Mutating an antibody Fv against a Sphingomonadales monooxygenase

The target was a monooxygenase from Sphingomonadales, possibly a single domain of the full protein.

Target sequence: MALAMGLLLAGGAQARPVAVLVAVPIPAGLPKEKLEGLFAASVGDYQGRTGLTRKYFTIGDDGRAGGIYLWESRAAAEAWFNEAWKAGVLKRWGAPASVSYFDVPLVVDNSK

Starting antibody Fv: VH: QVQLVESGPGLVQPSQSLSITCTVSGFSLSRYGIHWVRQSPGKGLEWLGVIFGVDIKDYNAAFISRLSITKDNSKSQVFFKMNSLQPNDTAVYYCDRGRLVYDPNDYWGQGTLVTVSA VL: DVLMTQSPLSLPVSLGDQASISCRSSQTLESGSGNYDFEWYLQKPGQSPKLLIYKVSKRAYGVPDRFSGSGSGTDFTLKISRVEAEDLGVYYCFQEGYDEYTFGGGTKLEIK

Predicted complex (target, then binder):
């Protein structure tokens, strides 16, 4: 469709959304309730955050804690996941974060 | 029950190397990082470096050319080595267990005095 | 380099007084996440330093509620609402929000 192609081209002139997957190992036997409490304590750091559309706090089946983020742009995501942030995760969690970026050309949002 | 104990030489001659062992108990070195800090009358507290549980290291840039931190997780020991000591390296040297978000308690060794003769 | 400047260098007090200790950083300590890796330590005579306050305002385990921390950006304050004899010693601020870790020069809290 010409409209979809035109929107992609116009969107290409604007910053494209980026998804970021973050994971860090957690020690065996850490109670889920404690981990969820740590997540709850950090919510305020993300509310109203410029460039952050959405964050899911995650507890993975693979024994890792983390987040799935949707950012308005690559630049916004990279500003957040900087060297200080990575060093902070290593210090506070005892292991480096795994950070994976995904370009997001399309979103289906059934929540609206 | 968490303990850290520094063991060092006491007196060191100028230009010699300093070796200090931090022996820990009550926690695993594979999980917690160990920081090194020294304290001197002229410079107060100085952070020197860290070895993390995953064996990643970070050093104070002022010391990186002469400082090495290593460990043996199975012996619960961390090894601090600093080369080319001078009299202004005279200080009390501490090891300190890094805090984790799910265990934020702070533990320091008692420190060991190292004197570099003039 | 991040420099940490404490004031005053010496703070004489009477028991029961309020005390206020200032720490100023040469750069903002706000991380991209809105967190501050900023701490206060107390070293009593003949002892190792002990953590009092972390994340600007959180009291470490066993620290009495007469200690409070506050601040943002480059300016941080430790307050003691009623000084007791056990509070005497040298107070240090500490930052770990960059790729270097820096102590302040210390503030000696002493009777007079």
């Amino acid at each position: 469709m010409a409209l979809a192609m035109g929107l992609l081209l116009a969107g290409g002139a604007q910053a494209r959304p980026v998804a970021v997957l973050v994971a860090v190992p957690i020690p065996a036997g850490l109670p889920k309730e404690k981990l969820e409490g740590l997540f709850a304590a950090s919510v305020g750091d993300y509310q109203g955050r410029t460039g952050l559309t959405r964050k899911y706090f995650t507890i993975g089946d693979d024994g890792r804690a983390g987040g799935i983020y949707l950012w308005e742009s690559r630049a916004a995501a990279e500003a957040w996941f900087n060297e200080a942030w990575k060093a902070g995760v290593l210090k506070r969690w005892g292991a480096p974060a795994s950070v994976s970026y995904f370009d997001v050309p399309l979103v289906v949002d059934n929540s609206k | 029950q968490v303990q850290l104990v520094e063991s060092g030489p006491g007196l060191v001659q100028p230009s010699q190397s300093l070796s200090i062992t931090c022996t820990v108990s009550g926690f695993s070195l594979s999980r917690y990082g160990i920081h090194w800090v020294r304290q001197s009358p002229g410079k107060g507290l100085e952070w020197l470096g860290v070895i993390f549980g995953v064996d990643i290291k970070d050093y104070n840039a002022a010391f990186i050319s002469r400082l090495s931190i290593t460990k043996d997780n199975s012996k619960s020991q961390v090894f601090f080595k600093m080369n080319s000591l001078q009299p202004n390296d005279t200080a009390v040297y501490y090891c300190d267990r890094g805090r984790l978000v799910y265990d934020p308690n702070d533990y320091w060794g008692q420190g060991t005095l190292v004197t570099v003769s003039a | 380099d991040v420099l940490m400047t404490q004031s005053p260098l010496s703070l004489p007090v009477s028991l029961g007084d309020q005390a206020s200790i200032s720490c100023r950083s040469s750069q903002t300590l706000e991380s991209g996440s809105g967190n501050y890796d900023f701490e206060w330590y107390l070293q009593k005579p003949g002892q190792s330093p002990k953590l009092l306050i972390y994340k600007v305002s959180k009291r470490a385990y066993g620290v009495p509620d007469r200690f409070s921390g506050s601040g943002s950006g480059t300016d941080f304050t430790l307050k003691i609402s009623r000084v007791e004899a056990e509070d005497l010693g040298v107070y240090y601020c500490f930052q770990e929000g960059y790729d270097e870790y820096t102590f302040g020069g210390g503030t000696k809290l002493e009777i007079k």

The site combined helical surface, notably L90, K91, R92 and W93, with loops around P27 and A95. Binder residues are marked heavy or light and numbered sequentially along each chain; unmarked residues belong to the target. All structures and binding outcomes here were computed, and none was measured.

At the start, the heavy chain lay against largely nonpolar groups, including P27, L30, L38, L90 and W93. The light chain reached R49, W80 and K91, and light D37 formed a salt bridge with R92. Each trial was built on the best design so far, the current lead, and compared with it.

The first trial made heavy G53R in CDR-H2, where the glycine had no steady target contact. With this mutation, predicted affinity rose. The arginine hydrogen-bonded to the backbones of P25 and W93 and packed against P27 and G94, while heavy R31 gained a hydrogen bond to the A28 backbone. A long side chain tipped with hydrogen-bond donors probably suited this spot because it could link two stretches of target backbone. This design became the current lead.

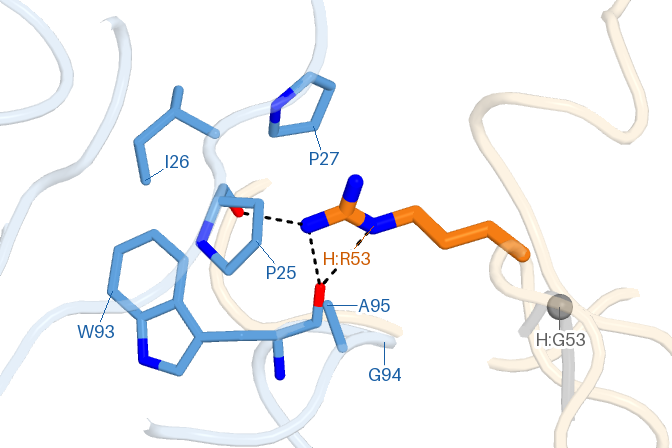
Heavy G53R near target P25, P27, W93 and G94, with the old side chain gray, the new one orange and target residues blue. Dashes in these pictures mark polar contacts in a single prediction; only those that persist from model to model count as bonds in the text.

Next came heavy R31D in CDR-H1, replacing the arginine that lay against P27 and bonded to the A28 backbone. The variant was predicted to be about on par with the current lead and was not kept. The aspartate only grazed P27 and A28. Since reversing the charge and weakening these contacts made little difference, the position probably contributed little.

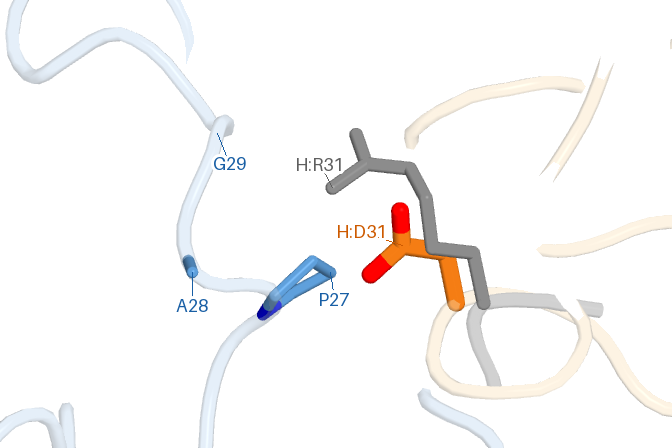
Heavy R31D beside target P27, A28 and G29.

The third trial combined heavy R31N, heavy G98D and light G32Q. Heavy R31 had met P27 and A28, heavy G98 in CDR-H3 had no steady contact, and light G32 in CDR-L1 had bonded through its backbone to R49. For this binder, the combination helped predicted binding, and all three mutations entered the current lead.

Heavy N31 preserved the arginine's contacts, and heavy D98 just brushed K91. Light Q32 kept the R49 bond, packed against W80, and hydrogen-bonded to N82 and the W80 backbone. Nearby, light S33 gained contact with D45, and light E100 added a backbone bond to K91. Glutamine's amide can both donate and accept hydrogen bonds, which fitted its new partners, but no variant isolated its contribution.

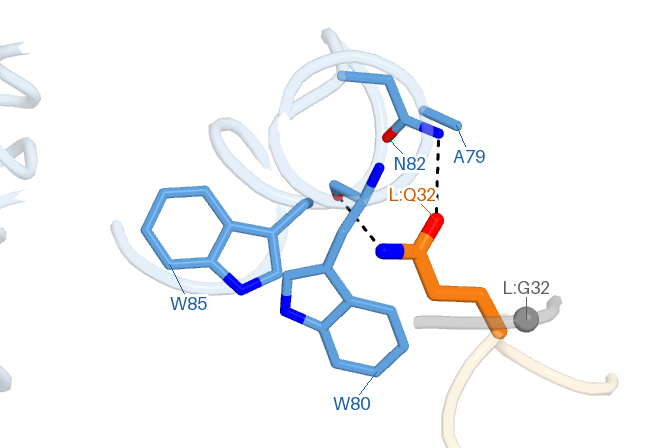
Light G32Q among target A79, W80, N82 and W85.

Light D37Y changed a CDR-L1 aspartate that, in the current lead, no longer made steady contact with the target. Carrying it, the binder was predicted to attach less firmly, and it was dropped. The tyrosine packed against R92, but heavy V101 lost its packing there, heavy Y102 shifted from P27 to R92, and heavy L100 replaced heavy N31 against P27. The bulky ring may have disturbed the seating of CDR-H3, and it also removed a negative charge near R92.

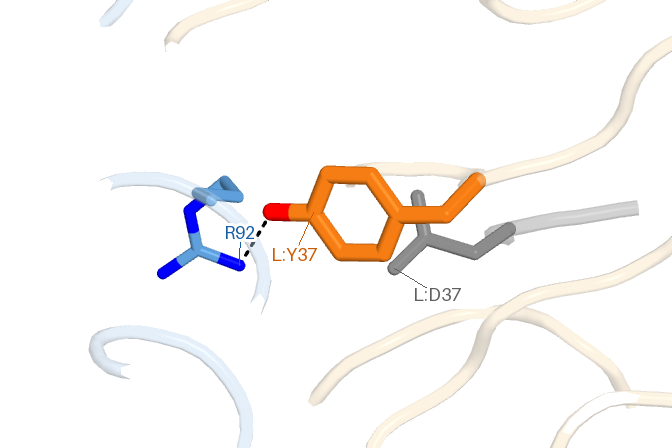
Light D37Y next to target R92.

Heavy Y102F removed the hydroxyl from a CDR-H3 ring that rested on P27, L30 and W93. The prediction placed it level with the current lead, which stayed unchanged. Phenylalanine met the same three residues, suggesting that this nonpolar patch had use for the ring but little for the hydroxyl.

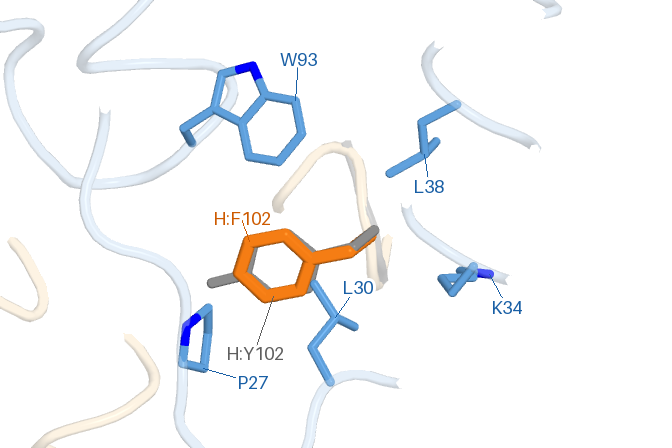
Heavy Y102F with target P27, L30, K34, L38 and W93.

The sixth trial joined heavy Y102F with light D37Y and light E96D. Heavy Y102 had covered P27, L30 and W93, light D37 had no steady partner, and light E96 in CDR-L3 had bonded through its backbone to K91. What the set did was reduce predicted binding, so it was discarded.

Heavy F102 left its patch for R92, against which light Y37 also packed. Light D96 made backbone bonds to K91 and R92 and a salt bridge with R92. Heavy V101 again lost its R92 packing, and light G97 lost its bond to K91. The rearrangement resembled that caused by light D37Y alone, making that mutation the likeliest culprit.

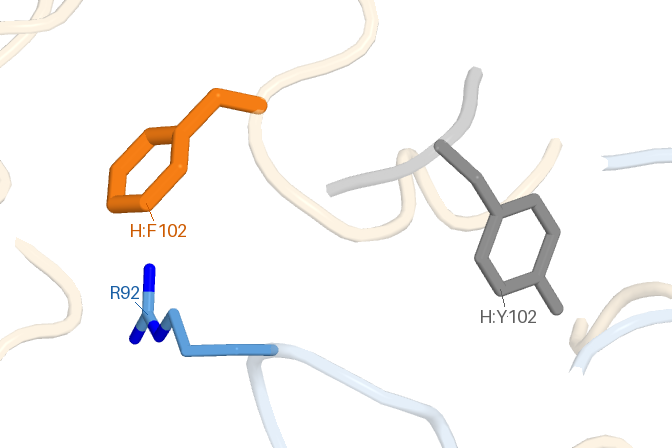
Heavy Y102F and target R92, with the old binder laid onto the new pose.

Light D37Y and light E96D were then tried with heavy F52Y in CDR-H2, where the phenylalanine packed against L90 and G94. The two light positions started as before. With these three mutations, predicted affinity fell, and none was kept. Heavy Y52 retained both contacts, while light Y37 and light D96 again engaged R92. However, light G97 lost its K91 bond, and light Y98 came away from E83 and A84. Light D37Y remained the common suspect, and the salt bridge apparently could not compensate.

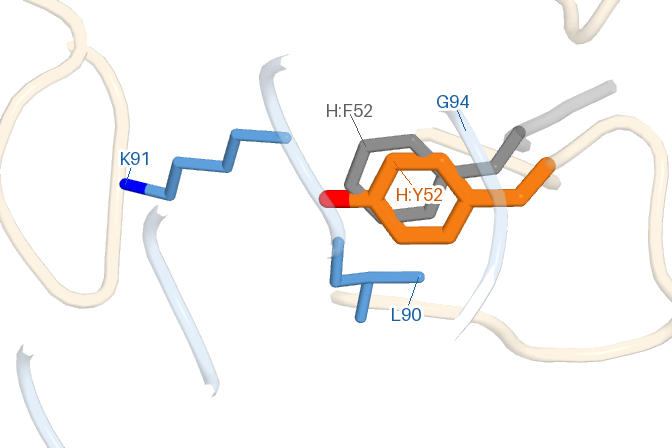
Heavy F52Y near target L90, K91 and G94.

The eighth trial made heavy V101T, light G97P and light D99N. Heavy V101 in CDR-H3 had packed against L38, R92 and W93 and shared a backbone-to-backbone hydrogen bond with R92. In CDR-L3, light G97 had bonded through its backbone to K91, which light D99 only skimmed. The variant was predicted to be looser than the current lead and was set aside.

The threonine lost L38 but kept the other contacts. The proline had no steady contact, the asparagine grazed A87, and light E100 lost its K91 bond. A polar group beside L38 or a stiffened CDR-L3 could each have been costly, but the trial could not separate the three mutations.

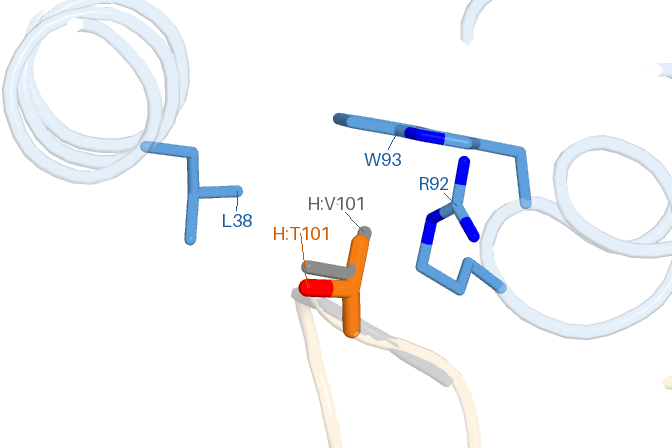
Heavy V101T against target L38, R92 and W93.

Heavy F52Y was next made alone, adding a hydroxyl to the ring lying on L90 and G94. For this binder, it was predicted to be roughly neutral and was not adopted. Tyrosine packed as phenylalanine had, although light Y98 lost contact with E83 and A84. Either ring seemed adequate, so this mutation was unlikely to explain the seventh trial's decline.

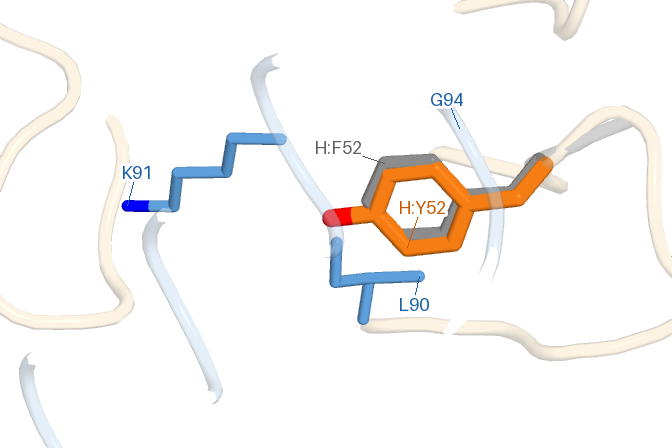
Heavy F52Y with target L90, K91 and G94.

Heavy V101G removed the side chain that met L38, R92 and W93, at the position whose backbone bonded to R92. Carrying it, the binder was predicted to attach far less firmly, and it was rejected. Glycine held no steady contact, even through its backbone. Neighbouring heavy Y102 lost P27 and W93, and light Y98 lost E83. The branched, nonpolar valine probably both filled a hydrophobic space and steadied the loop, which flexible glycine could not do.

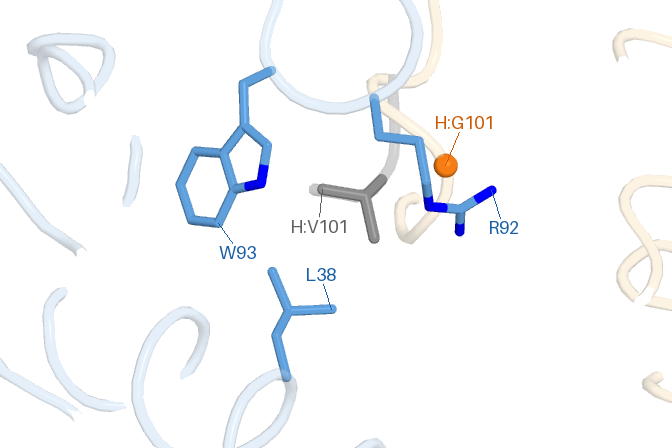
Heavy V101G beside target L38, R92 and W93.

Light E96D, on its own, shortened the acidic residue whose backbone bonded to K91. The prediction placed it level with the current lead, and it was not retained. The aspartate made only marginal contact with K91, and light E100 lost its bond there too. Individual bonds to K91 appeared dispensable, perhaps because several CDR-L3 residues shared that lysine.

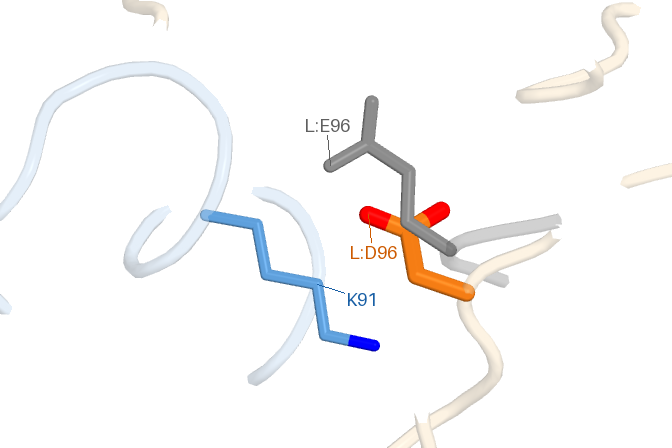
Light E96D next to target K91.

Light Y98W enlarged a CDR-L3 ring that packed against E83 and A84 while its backbone bonded to K91. What it did was leave predicted binding about as it was, so the tyrosine stayed. Tryptophan kept the packing without the K91 bond. This helix surface seemed to accept a larger ring without rewarding it.

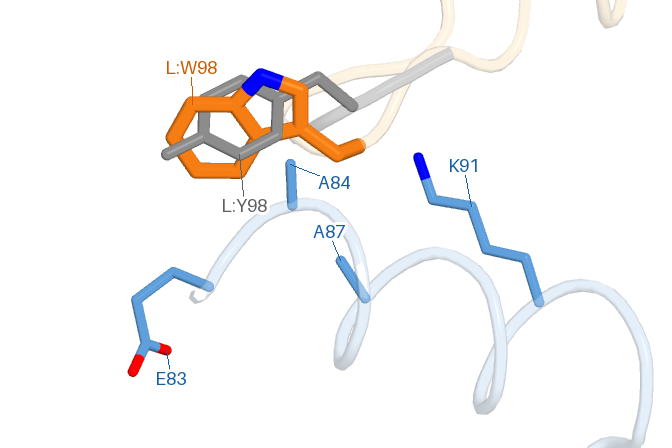
Light Y98W near target E83, A84, A87 and K91.

Heavy I56Q put a polar side chain in CDR-H2, where isoleucine had touched L90 and P96. With it, predicted affinity held steady, and the current lead was unchanged. Glutamine kept L90 but lost P96, and light Y98 lost E83. Its methylene groups may have supplied enough nonpolar surface for L90.

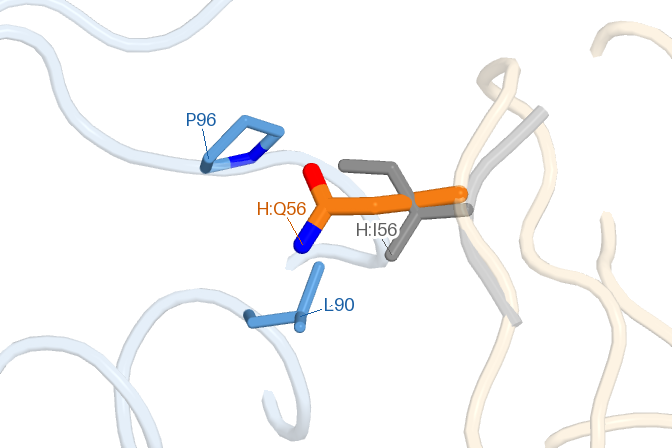
Heavy I56Q with target L90 and P96.

Heavy N31Y replaced the asparagine that lay against P27 and bonded to the A28 backbone. The variant was predicted to be on par with the current lead and was not taken forward. Tyrosine retained only the P27 packing. Together with the earlier aspartate result, this suggested a tolerant position whose A28 bond was optional.

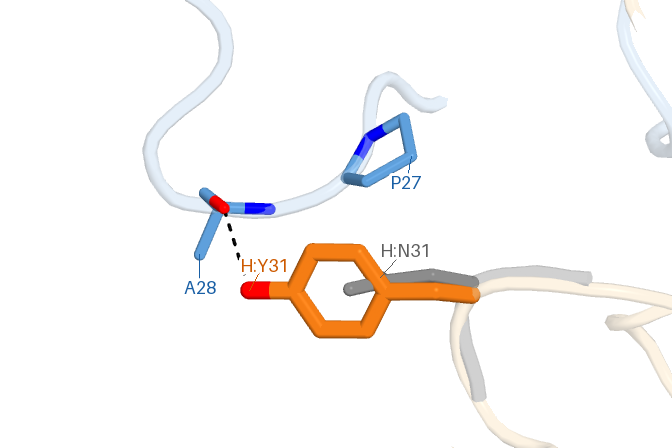
Heavy N31Y beside target P27 and A28.

The fifteenth trial combined heavy F52Y, light N35H and light E96D. Heavy F52 had rested on L90 and G94, light N35 in CDR-L1 had hydrogen-bonded to D45, and light E96 had its backbone bond to K91. For this binder, the set was predicted to be about neutral and was not kept.

All those contacts survived, and the histidine added packing against D45, while light Y98 lost E83 and light E100 lost its K91 bond. Two of these mutations had appeared in the seventh trial, so their harmlessness here again pointed to light D37Y as the cause there.

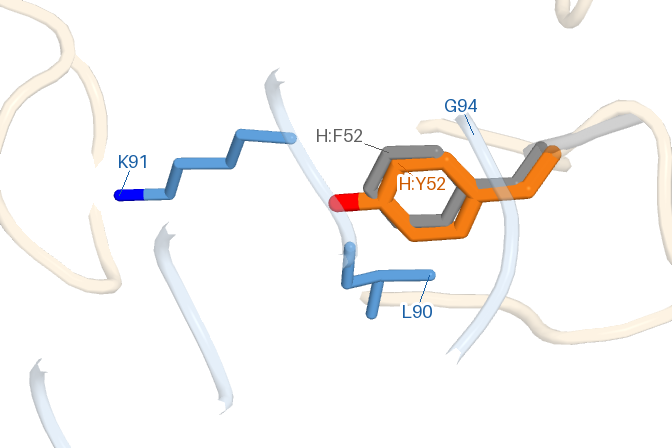
Heavy F52Y alongside target L90, K91 and G94.

Light E96Q removed the charge from the residue bonded through its backbone to K91. Carrying it, the binder was predicted to attach about as firmly, and the glutamate stayed. Glutamine preserved the bond, and heavy Y102 gained a backbone bond to K34. A contact made through the main chain presumably had little need of a charged side chain.

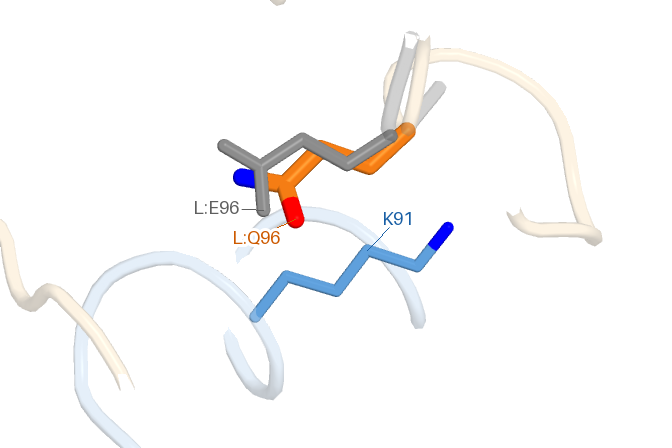
Light E96Q near target K91.

The best design overall was therefore the one from the third trial, carrying heavy R31N, heavy G53R, heavy G98D and light G32Q. It was predicted to bind far better than the starting Fv, and its interface was modelled with confidence.

Final sequence: VH: QVQLVESGPGLVQPSQSLSITCTVSGFSLSNYGIHWVRQSPGKGLEWLGVIFRVDIKDYNAAFISRLSITKDNSKSQVFFKMNSLQPNDTAVYYCDRDRLVYDPNDYWGQGTLVTVSA VL: DVLMTQSPLSLPVSLGDQASISCRSSQTLESQSGNYDFEWYLQKPGQSPKLLIYKVSKRAYGVPDRFSGSGSGTDFTLKISRVEAEDLGVYYCFQEGYDEYTFGGGTKLEIK

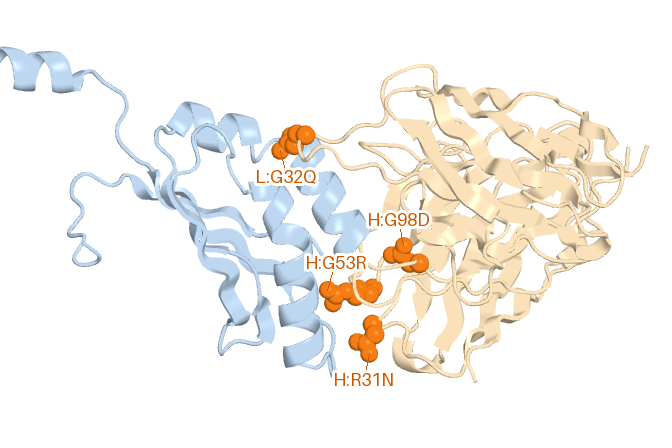
The whole final complex, with the target pale blue, the binder pale orange and the side chains that differ from the start shown as orange spheres.

Taken together, the predictions favored a branched, nonpolar valine at heavy 101 against L38, R92 and W93, with an aromatic ring at heavy 102 over P27, L30 and W93. They favored arginine at heavy 53, reaching the backbones of P25 and W93. Glutamine at light 32 fitted W80 and N82, although its predicted benefit was shared with two other mutations. CDR-L3 held K91 largely through backbone bonds, heavy 52 accepted either phenylalanine or tyrosine, and heavy 31, heavy 56, light 96 and light 98 tolerated the substitutions tried.

The predictions disfavored glycine at heavy 101 most strongly, along with tyrosine at light 37 and the combination of heavy V101T, light G97P and light D99N. Above all, they favored adding contacts where the binder left target backbone unengaged, while keeping CDR-H3 seated against R92 and W93.